The binder covers a surface of helix, strand and loop near the N-terminal end of an ApeI dehydratase-like domain-containing protein from Pseudoalteromonas luteoviolacea. It is a nanobody, numbered sequentially rather than by an antibody scheme. All structures and binding effects here are computed, not measured.

Target: MNKEIKIPESQVVTENQQEVVLQLSITADVMYFQGHFPNAPVLPGVVLLDWAVQFAQRYFPFFSAHVMEVQALKFQKVIHPNSQVILNLNKSGDNKVVFRYHSCEGLHGAGRLLF

Starting nanobody: QVQLVESGGGLVQAGGSLRLSCAASGITFRIDLMAWYRQDPGKQRALVARINRQGIAFYDDSVKGRFTISRDNAKNTVHLQMNSLKPEDTAVYYCNAFTFSVNQDYWGQGTQVTVSS

A model of the two together, with the target as the first chain:
């Protein structure tokens, strides 16, 4: 079994059929910070997208398990190791999820997933 | 080694009740989600109920109001109380544990539930 940490520890703040709010503890041992980014250990935007997809797939059991489209993708403030970040996942209609990552520093990333 | 051990399946008449139990061992990361899936012959496994660490549950519409999922985080156990059982609930039921940190599912071997009309 691979012991690399791919997704941060999460704590559910809100969960219902329309909204999931997670508090993420993004520690330095998350694999995307290790060794491969020696001069600026920041979290790549594509990783935020990947995490949003995986959380959405598990918390909103849609018929299709595949994301068909990503819309309005935006990345702003970087996430550093050992950060606390809130992820909002909001269901819109039958097959859409809007995601937003934010903290006291502001917006880190956002987008819309179509399943 | 990782083990998920289900118990509590069997034969029951329609309208009856069963309680499934599952104990997970050997998983070194915090288990985020525990769930019960079921599988009809020739079909893929389908989610029946899922519960997070805070006790917030999701249910498939076909079982809402009849089934209740619960977990004990200290023992890494999950239970499914199945009431008002119908013949269409007949399936193999699988225990599942999932860890987001390493994106890993763990599965039990399944327990048969048969509901006679």
């Amino acid at each position: 079994m691979n012991k690399e940490i791919k997704i941060p520890e999460s704590q559910v703040v809100t969960e219902n059929q329309q909204e999931v709010v997670l508090q993420l503890s993004i520690t330095a041992d998350v694999m995307y910070f290790q060794g491969h980014f020696p001069n600026a250990p920041v979290l790549p935007g594509v990783v935020l997208l990947d995490w949003a997809v995986q959380f959405a797939q598990r918390y909103f059991p849609f018929f299709s398990a595949h994301v068909m489209e990503v819309q309005a993708l935006k990345f702003q403030k970087v996430i550093h190791p050992n950060s606390q970040v809130i992820l909002n996942l909001n269901k819109s209609g039958d097959n859409k999820v809007v995601f937003r990552y934010h903290s006291c520093e502001g917006l880190h990333g956002a987008g819309r997933l179509l399943f | 080694q990782v083990q998920l051990v289900e118990s509590g399946g069997g034969l029951v008449q329609a309208g009856g009740s069963l309680r499934l139990s599952c104990a997970a061992s050997g998983i070194t990361f915090r288990i985020d989600l525990m769930a019960w899936y079921r599988q009809d012959p020739g079909k893929q496994r389908a989610l029946v109920a899922r519960i997070n660490r805070q006790g917030i549950a999701f249910y498939d519409d076909s079982v809402k109001g009849r089934f209740t999922i619960s977990r004990d985080n200290a023992k890494n156990t999950v239970h499914l109380q199945m009431n008002s059982l119908k013949p269409e609930d007949t399936a193999v039921y699988y225990c599942n544990a999932f860890t987001f940190s390493v994106n890993q599912d763990y599965w039990g071997q399944g327990t048969q539930v048969t509901v006679s009309s």

Each design adds substitutions to the baseline, the best nanobody so far.

## Design 1

Q: What does R30E/R50I, in CDR1 and CDR2, do?

A: Predicted affinity is far lower, and no reliable pose emerges. In the baseline, binder Arg30 forms a salt bridge with target Glu9, while Arg50 pairs with target Glu15 and hydrogen-bonds to the target's Arg58 backbone. Losing both positive charges probably leaves these glutamates without partners.

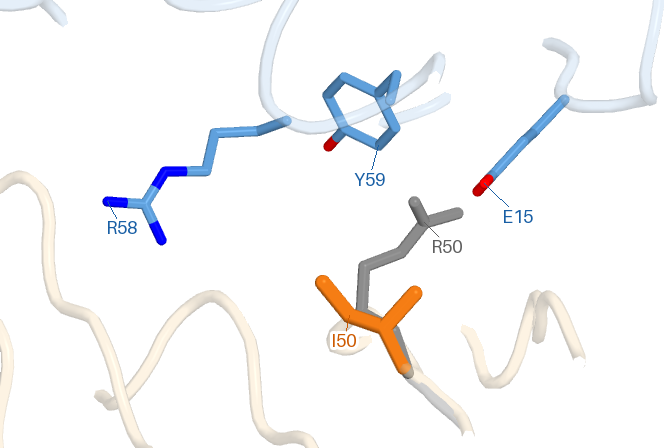
R50I with target Glu15, Arg58 and Tyr59; close-ups show old side chains gray, new ones orange and target residues blue. Only one of the repeated predictions is pictured each time, with dashes for its possible hydrogen bonds; the text follows the consensus of the predictions, so the two can differ.

## Design 2

Q: How does N52F/S101G, in CDR2 and CDR3, fare?

A: Predicted binding is greatly reduced, with the placement uncertain. Phenylalanine cannot make binder Asn52's hydrogen bond to target Glu15. Binder Ser101 bonds backbone to backbone with target Lys6 and Ile7; glycine could too, but may loosen the loop.

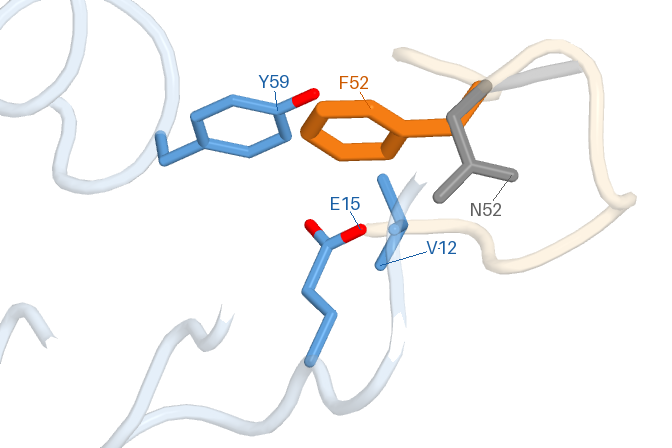
N52F beside target Val12, Glu15 and Tyr59.

## Design 3

Q: What follows from F98I/N103Y, both in CDR3?

A: Predicted affinity decreases sharply, and the complex cannot be modelled reliably. Binder Phe98 lies against target Arg58, and Asn103 hydrogen-bonds to target Gln54. Losing a ring suited to arginine could be responsible, as could tyrosine's bulk.

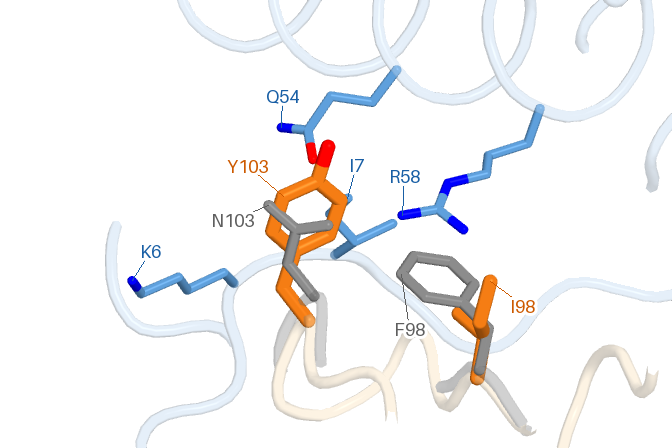
F98I/N103Y with target Lys6, Gln54 and Arg58.

## Design 4

Q: What about R50N/V102T, in CDR2 and CDR3?

A: Predicted affinity is much lower, without a dependable pose. Asparagine is too short and uncharged to reproduce binder Arg50's salt bridge with target Glu15. Threonine also adds polarity where binder Val102 rests on target Lys3.

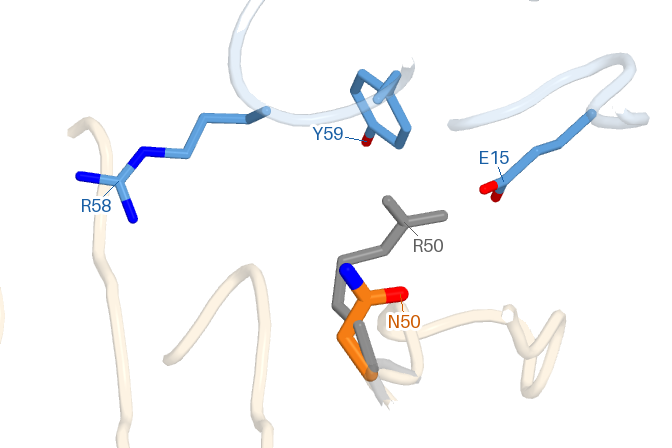
R50N near target Glu15, Arg58 and Tyr59.

## Design 5

Q: How does I56V/Y106F, in CDR2 and CDR3, compare?

A: Predicted binding is essentially unchanged, so the baseline stays. Binder Val56 sits against target Glu15 as isoleucine does, and position 106 makes no lasting contact either way. Shifts elsewhere, including binder Leu47 reaching target Phe62 and Phe29 leaving target Ile5, bring no net gain.

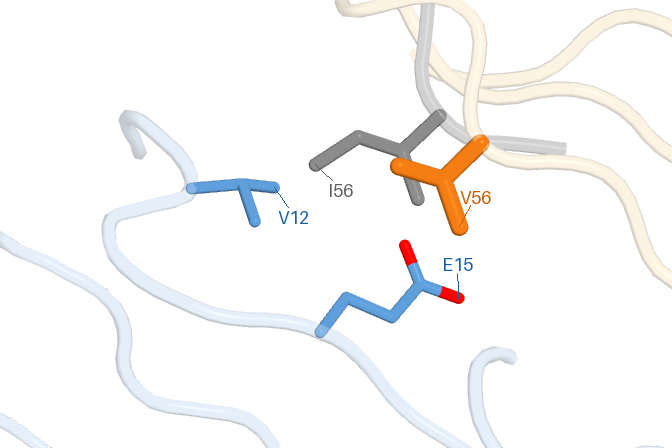
I56V with target Val12 and Glu15.

## Design 6

Q: What is the effect of L33F/I56R, in CDR1 and CDR2?

A: Predicted affinity decreases steeply, leaving the pose unresolved. Binder Leu33 touches target Tyr59, and Ile56 touches target Glu15. Arginine could in principle pair with that glutamate, but either larger side chain may crowd the interface.

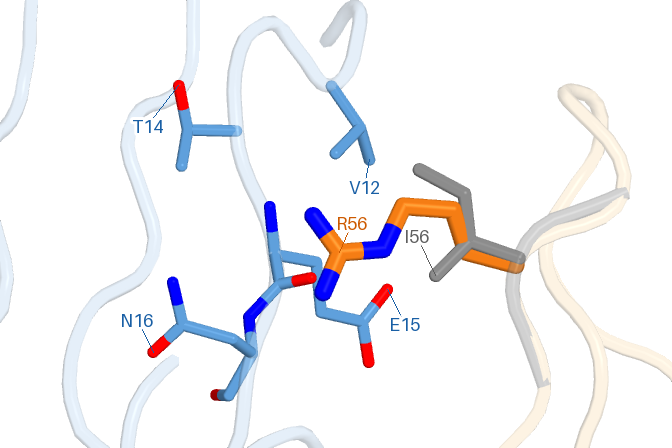
I56R among target Val12, Thr14, Glu15 and Asn16.

## Design 7

Q: What happens with N52I/F58K, both in CDR2?

A: Predicted affinity is about the same, and neither substitution is kept. The nanobody, however, docks differently. Binder Asn52's hydrogen bond to target Glu15 gives way to Ile52 packing against target Ile86, Ser103 and Cys104. Where binder Phe58 meets target Pro61, Lys58 instead touches target Cys104 and forms a salt bridge with Glu105. This says little about tolerance in the original pose.

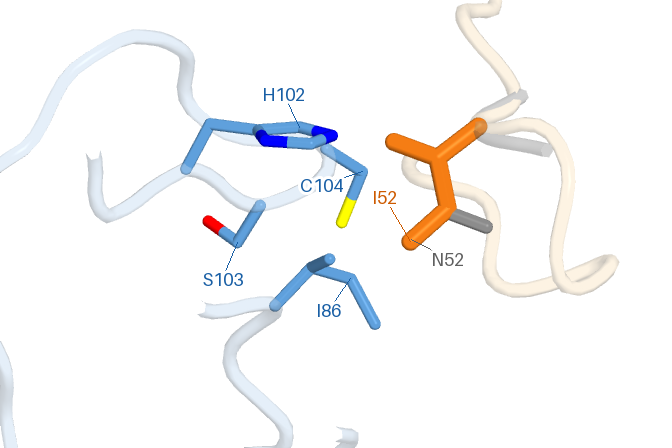
N52I with target Ile86, Ser103 and Cys104.

## Design 8

Q: What does F98K/N103R do in CDR3?

A: Predicted binding is severely reduced, and no convincing complex forms. Lysine replaces the binder ring next to target Arg58, inviting repulsion. Arginine adds further positive charge and may be too long to preserve binder Asn103's hydrogen bond to target Gln54.

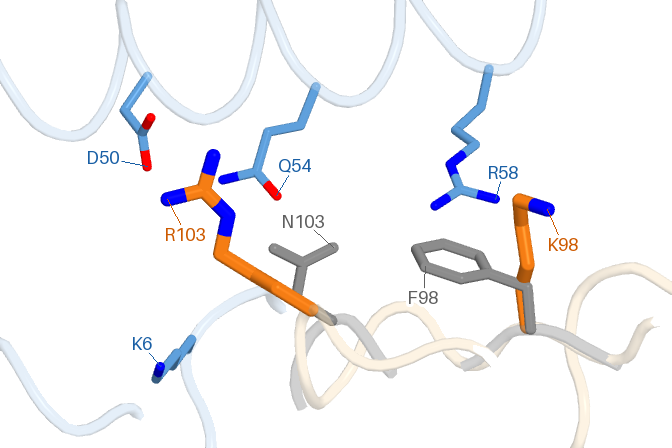
F98K/N103R near target Lys6, Asp50, Gln54 and Arg58.

## Design 9

Q: How does Q54A/I56R, within CDR2, turn out?

A: Predicted affinity is far lower, with an unreliable pose. Binder Gln54 only grazes target Gln11 and Val12, whereas Ile56 packs against target Glu15. Suspicion therefore falls on Arg56, shared with design 6, though it is never tested alone.

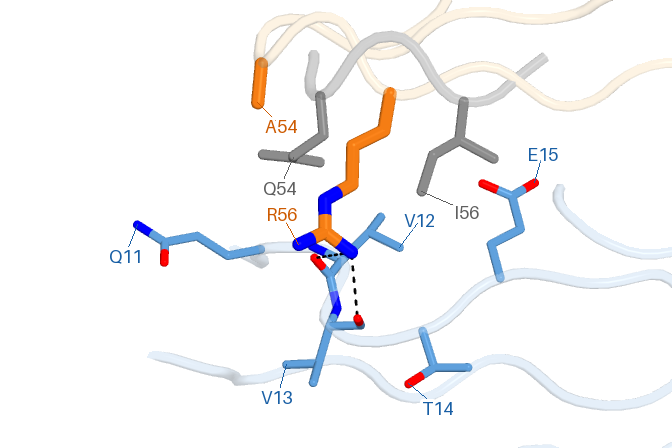
Q54A/I56R along target residues Gln11 to Glu15.

## Design 10

Q: What comes of Q54E/V102I, in CDR2 and CDR3?

A: Predicted affinity increases, making this the new baseline. Binder Glu54 has no persistent contact, and Ile102 trades valine's packing on target Lys3 for light touches on Glu4, Ile5 and Lys6. Binder Asp32 no longer sits near the like-charged target Glu9, but design 5 shares that change without benefit. The contacts do not explain the gain.

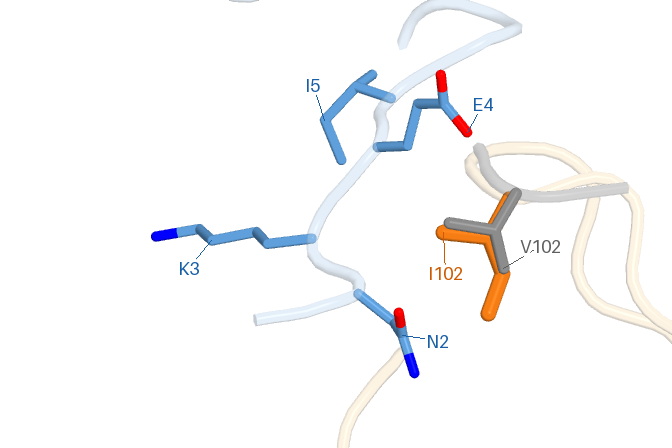
V102I beside target residues Asn2 to Ile5.

## Design 11

Q: How does F58Y/D105T, in CDR2 and CDR3, perform?

A: Predicted affinity falls far below the baseline, and the placement is unclear. Tyrosine retains the ring that binder Phe58 lays on target Pro61. Threonine cannot keep binder Asp105's salt bridge with target Arg58, which seems the likelier cause.

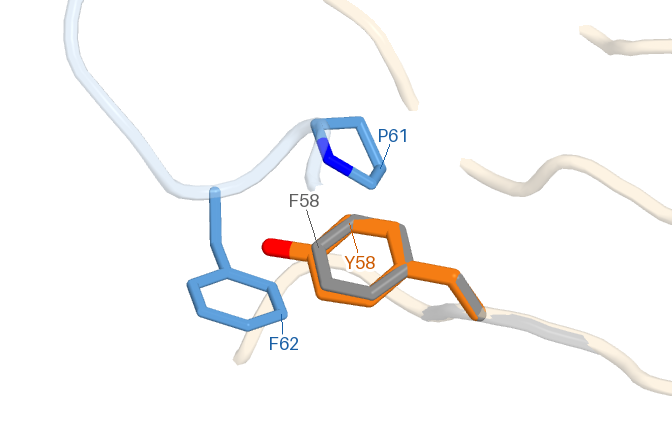
F58Y with target Pro61 and Phe62.

## Design 12

Q: What results from F98W/I102K, both in CDR3?

A: Predicted binding is much reduced, with no settled pose. Tryptophan may be too large for binder Phe98's place against target Arg58. Lysine, replacing the lightly engaged Ile102, brings positive charge toward target Lys3 and Lys6.

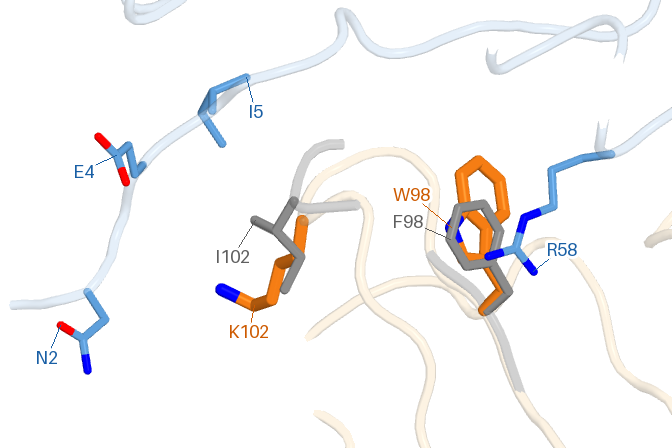
F98W/I102K with target Glu4, Ile5 and Arg58.

## Design 13

Q: Where does L33Y/S101L, in CDR1 and CDR3, lead?

A: Predicted affinity is much lower, and the docking is uncertain. Binder Leu33 now rests on target Arg58, where tyrosine may not fit. Leucine at binder position 101 could still make serine's backbone bonds to target Lys6 and Ile7, so its role is unclear.

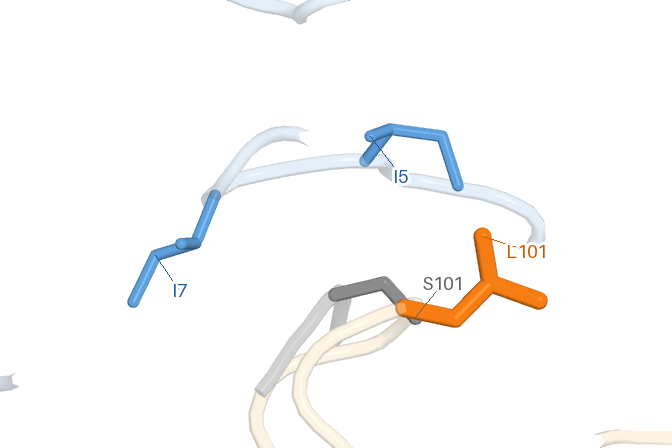
S101L near target Ile5 and Ile7.

## Design 14

Q: What does L33F/N52D, in CDR1 and CDR2, bring?

A: Predicted affinity decreases greatly, with no trustworthy pose. A ring again replaces binder Leu33 beside target Arg58. Aspartate turns binder Asn52, a hydrogen-bond donor to target Glu15, into a likely source of repulsion.

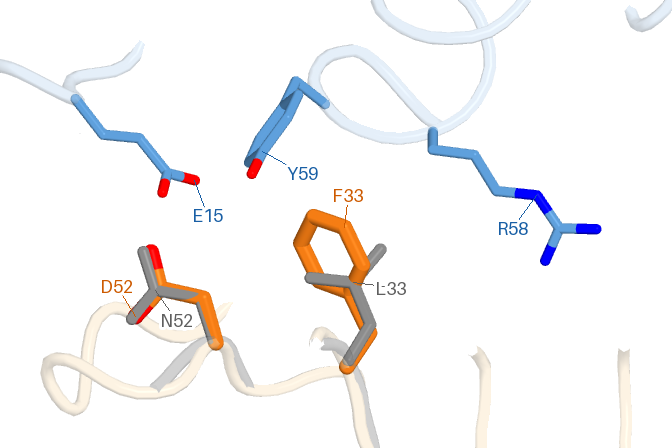
L33F/N52D with target Glu15, Arg58 and Tyr59.

## Design 15

Q: And L33F/E54R, also in CDR1 and CDR2?

A: Predicted binding is heavily reduced, and the pose is undetermined. Binder Glu54 has no stable contact to lose, although charge reversal could matter. Every design with a ring at binder position 33 fares this poorly, suggesting limited room near target Arg58 and Tyr59.

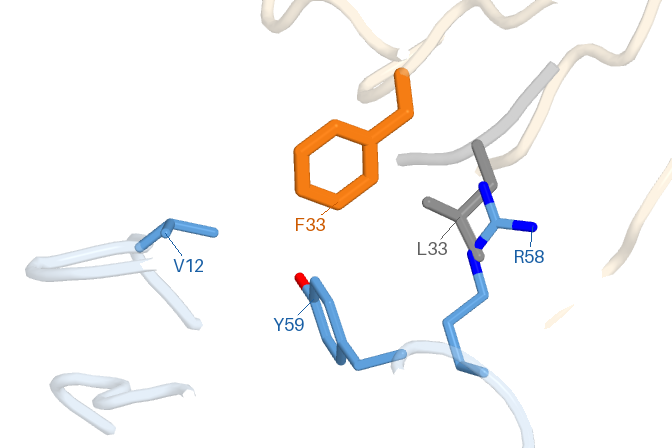
L33F among target Val12, Arg58 and Tyr59.

## Design 16

Q: How does F100H/S101E, in CDR3, compare?

A: Predicted affinity is far lower, without a reliable complex. Binder Phe100 nestles among target Ile7, Phe55, Arg58 and Tyr59, a largely hydrophobic site that probably suits histidine less well. Replacing binder Ser101 with glutamate also puts negative charge near target Glu9.

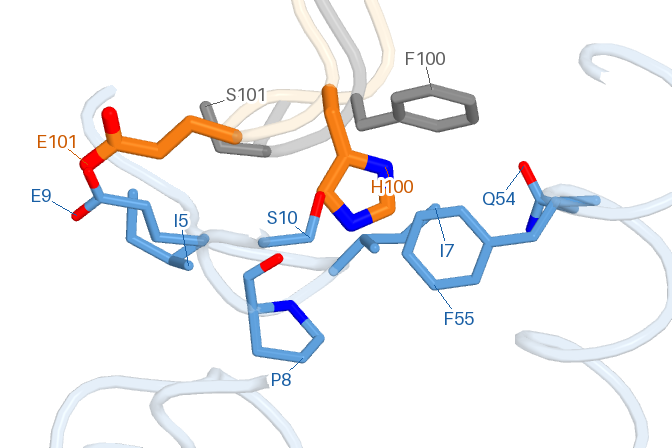
F100H/S101E with target Ile7, Glu9 and Phe55.

## Design 17

Q: What follows from Y59E/S101R, in CDR2 and CDR3?

A: Predicted affinity is higher, and both substitutions join the baseline. Binder Arg101 keeps the backbone bonds to target Lys6 and Ile7, packs against Ile5 and Glu9, and adds salt bridges with Glu9 and Asp29. Binder Asn103 gains contact with target Ile7, though Asp32 again approaches target Glu9. Binder position 59 has no steady contact before or after, so arginine's charge pairing is the probable, unproven, source of the gain.

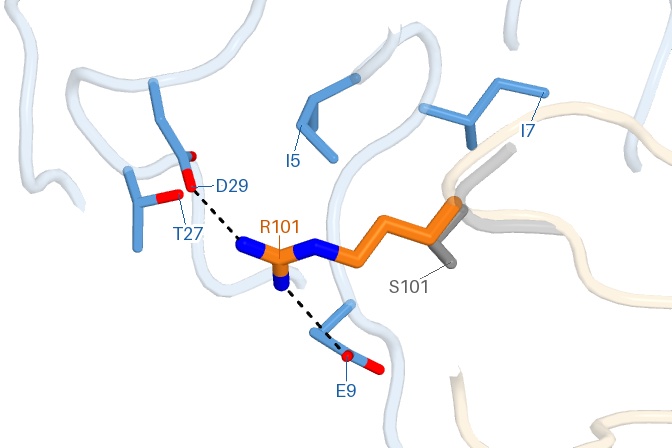
S101R with target Ile5, Ile7, Glu9 and Asp29.

## Design 18

Q: What does A57T/F58A do in CDR2?

A: Predicted binding is improved, and both substitutions are kept. Binder position 57 stays without a lasting contact, while Ala58 only brushes target Pro61 and Phe62, giving up phenylalanine's packing on Pro61. Binder framework residues Leu47 and Asp60 now reach target Phe62, perhaps because removing the ring lets them approach.

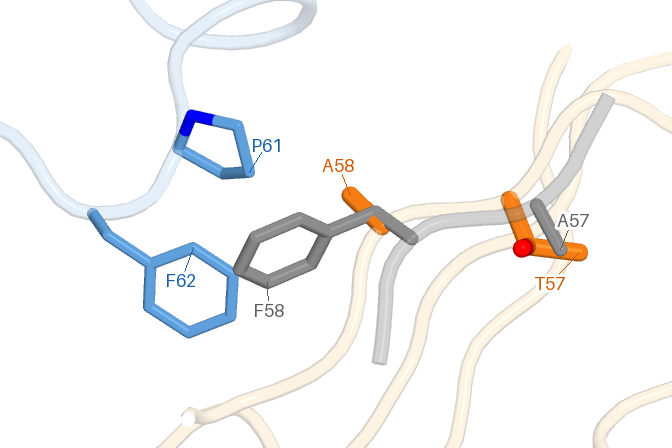
F58A/A57T beside target Pro61 and Phe62.

## What the target wants

Design 18 is the best overall, with a confidently modelled interface and far higher predicted affinity than the start. It carries Q54E/A57T/F58A/Y59E/S101R/V102I.

Final nanobody: QVQLVESGGGLVQAGGSLRLSCAASGITFRIDLMAWYRQDPGKQRALVARINREGITAEDDSVKGRFTISRDNAKNTVHLQMNSLKPEDTAVYYCNAFTFRINQDYWGQGTQVTVSS

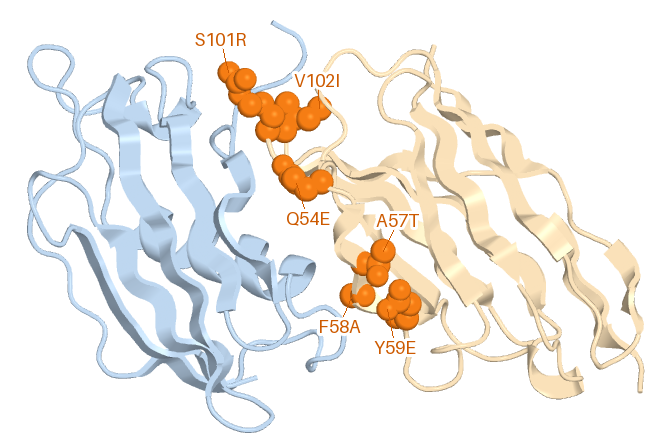
The final complex, with the target pale blue, the binder pale orange and side chains changed from the start as orange spheres.

Because the substitutions come in pairs, individual preferences remain inferences. The predictions favor arginines at binder positions 30 and 101 for target Glu9, with Arg101 also reaching Asp29 and bonding through its backbone to Lys6 and Ile7. Target Glu15 is served by binder Arg50, the neutral donor Asn52 and a branched hydrophobic residue at 56.

Around target Arg58, they favor binder Leu33, Phe98 and the acidic Asp105, with Phe100 filling the neighboring hydrophobic site. At the edges, binder Ile102 rests on target Lys3 and Glu54 on target Val12, while a small residue at 58 accompanies framework packing on target Phe62.

The changes to avoid, by these predictions, are rings at binder position 33, arginine at 56, replacement of Phe98 or Phe100, loss of the salt bridges, and like charges facing target Glu9, Glu15 or Arg58.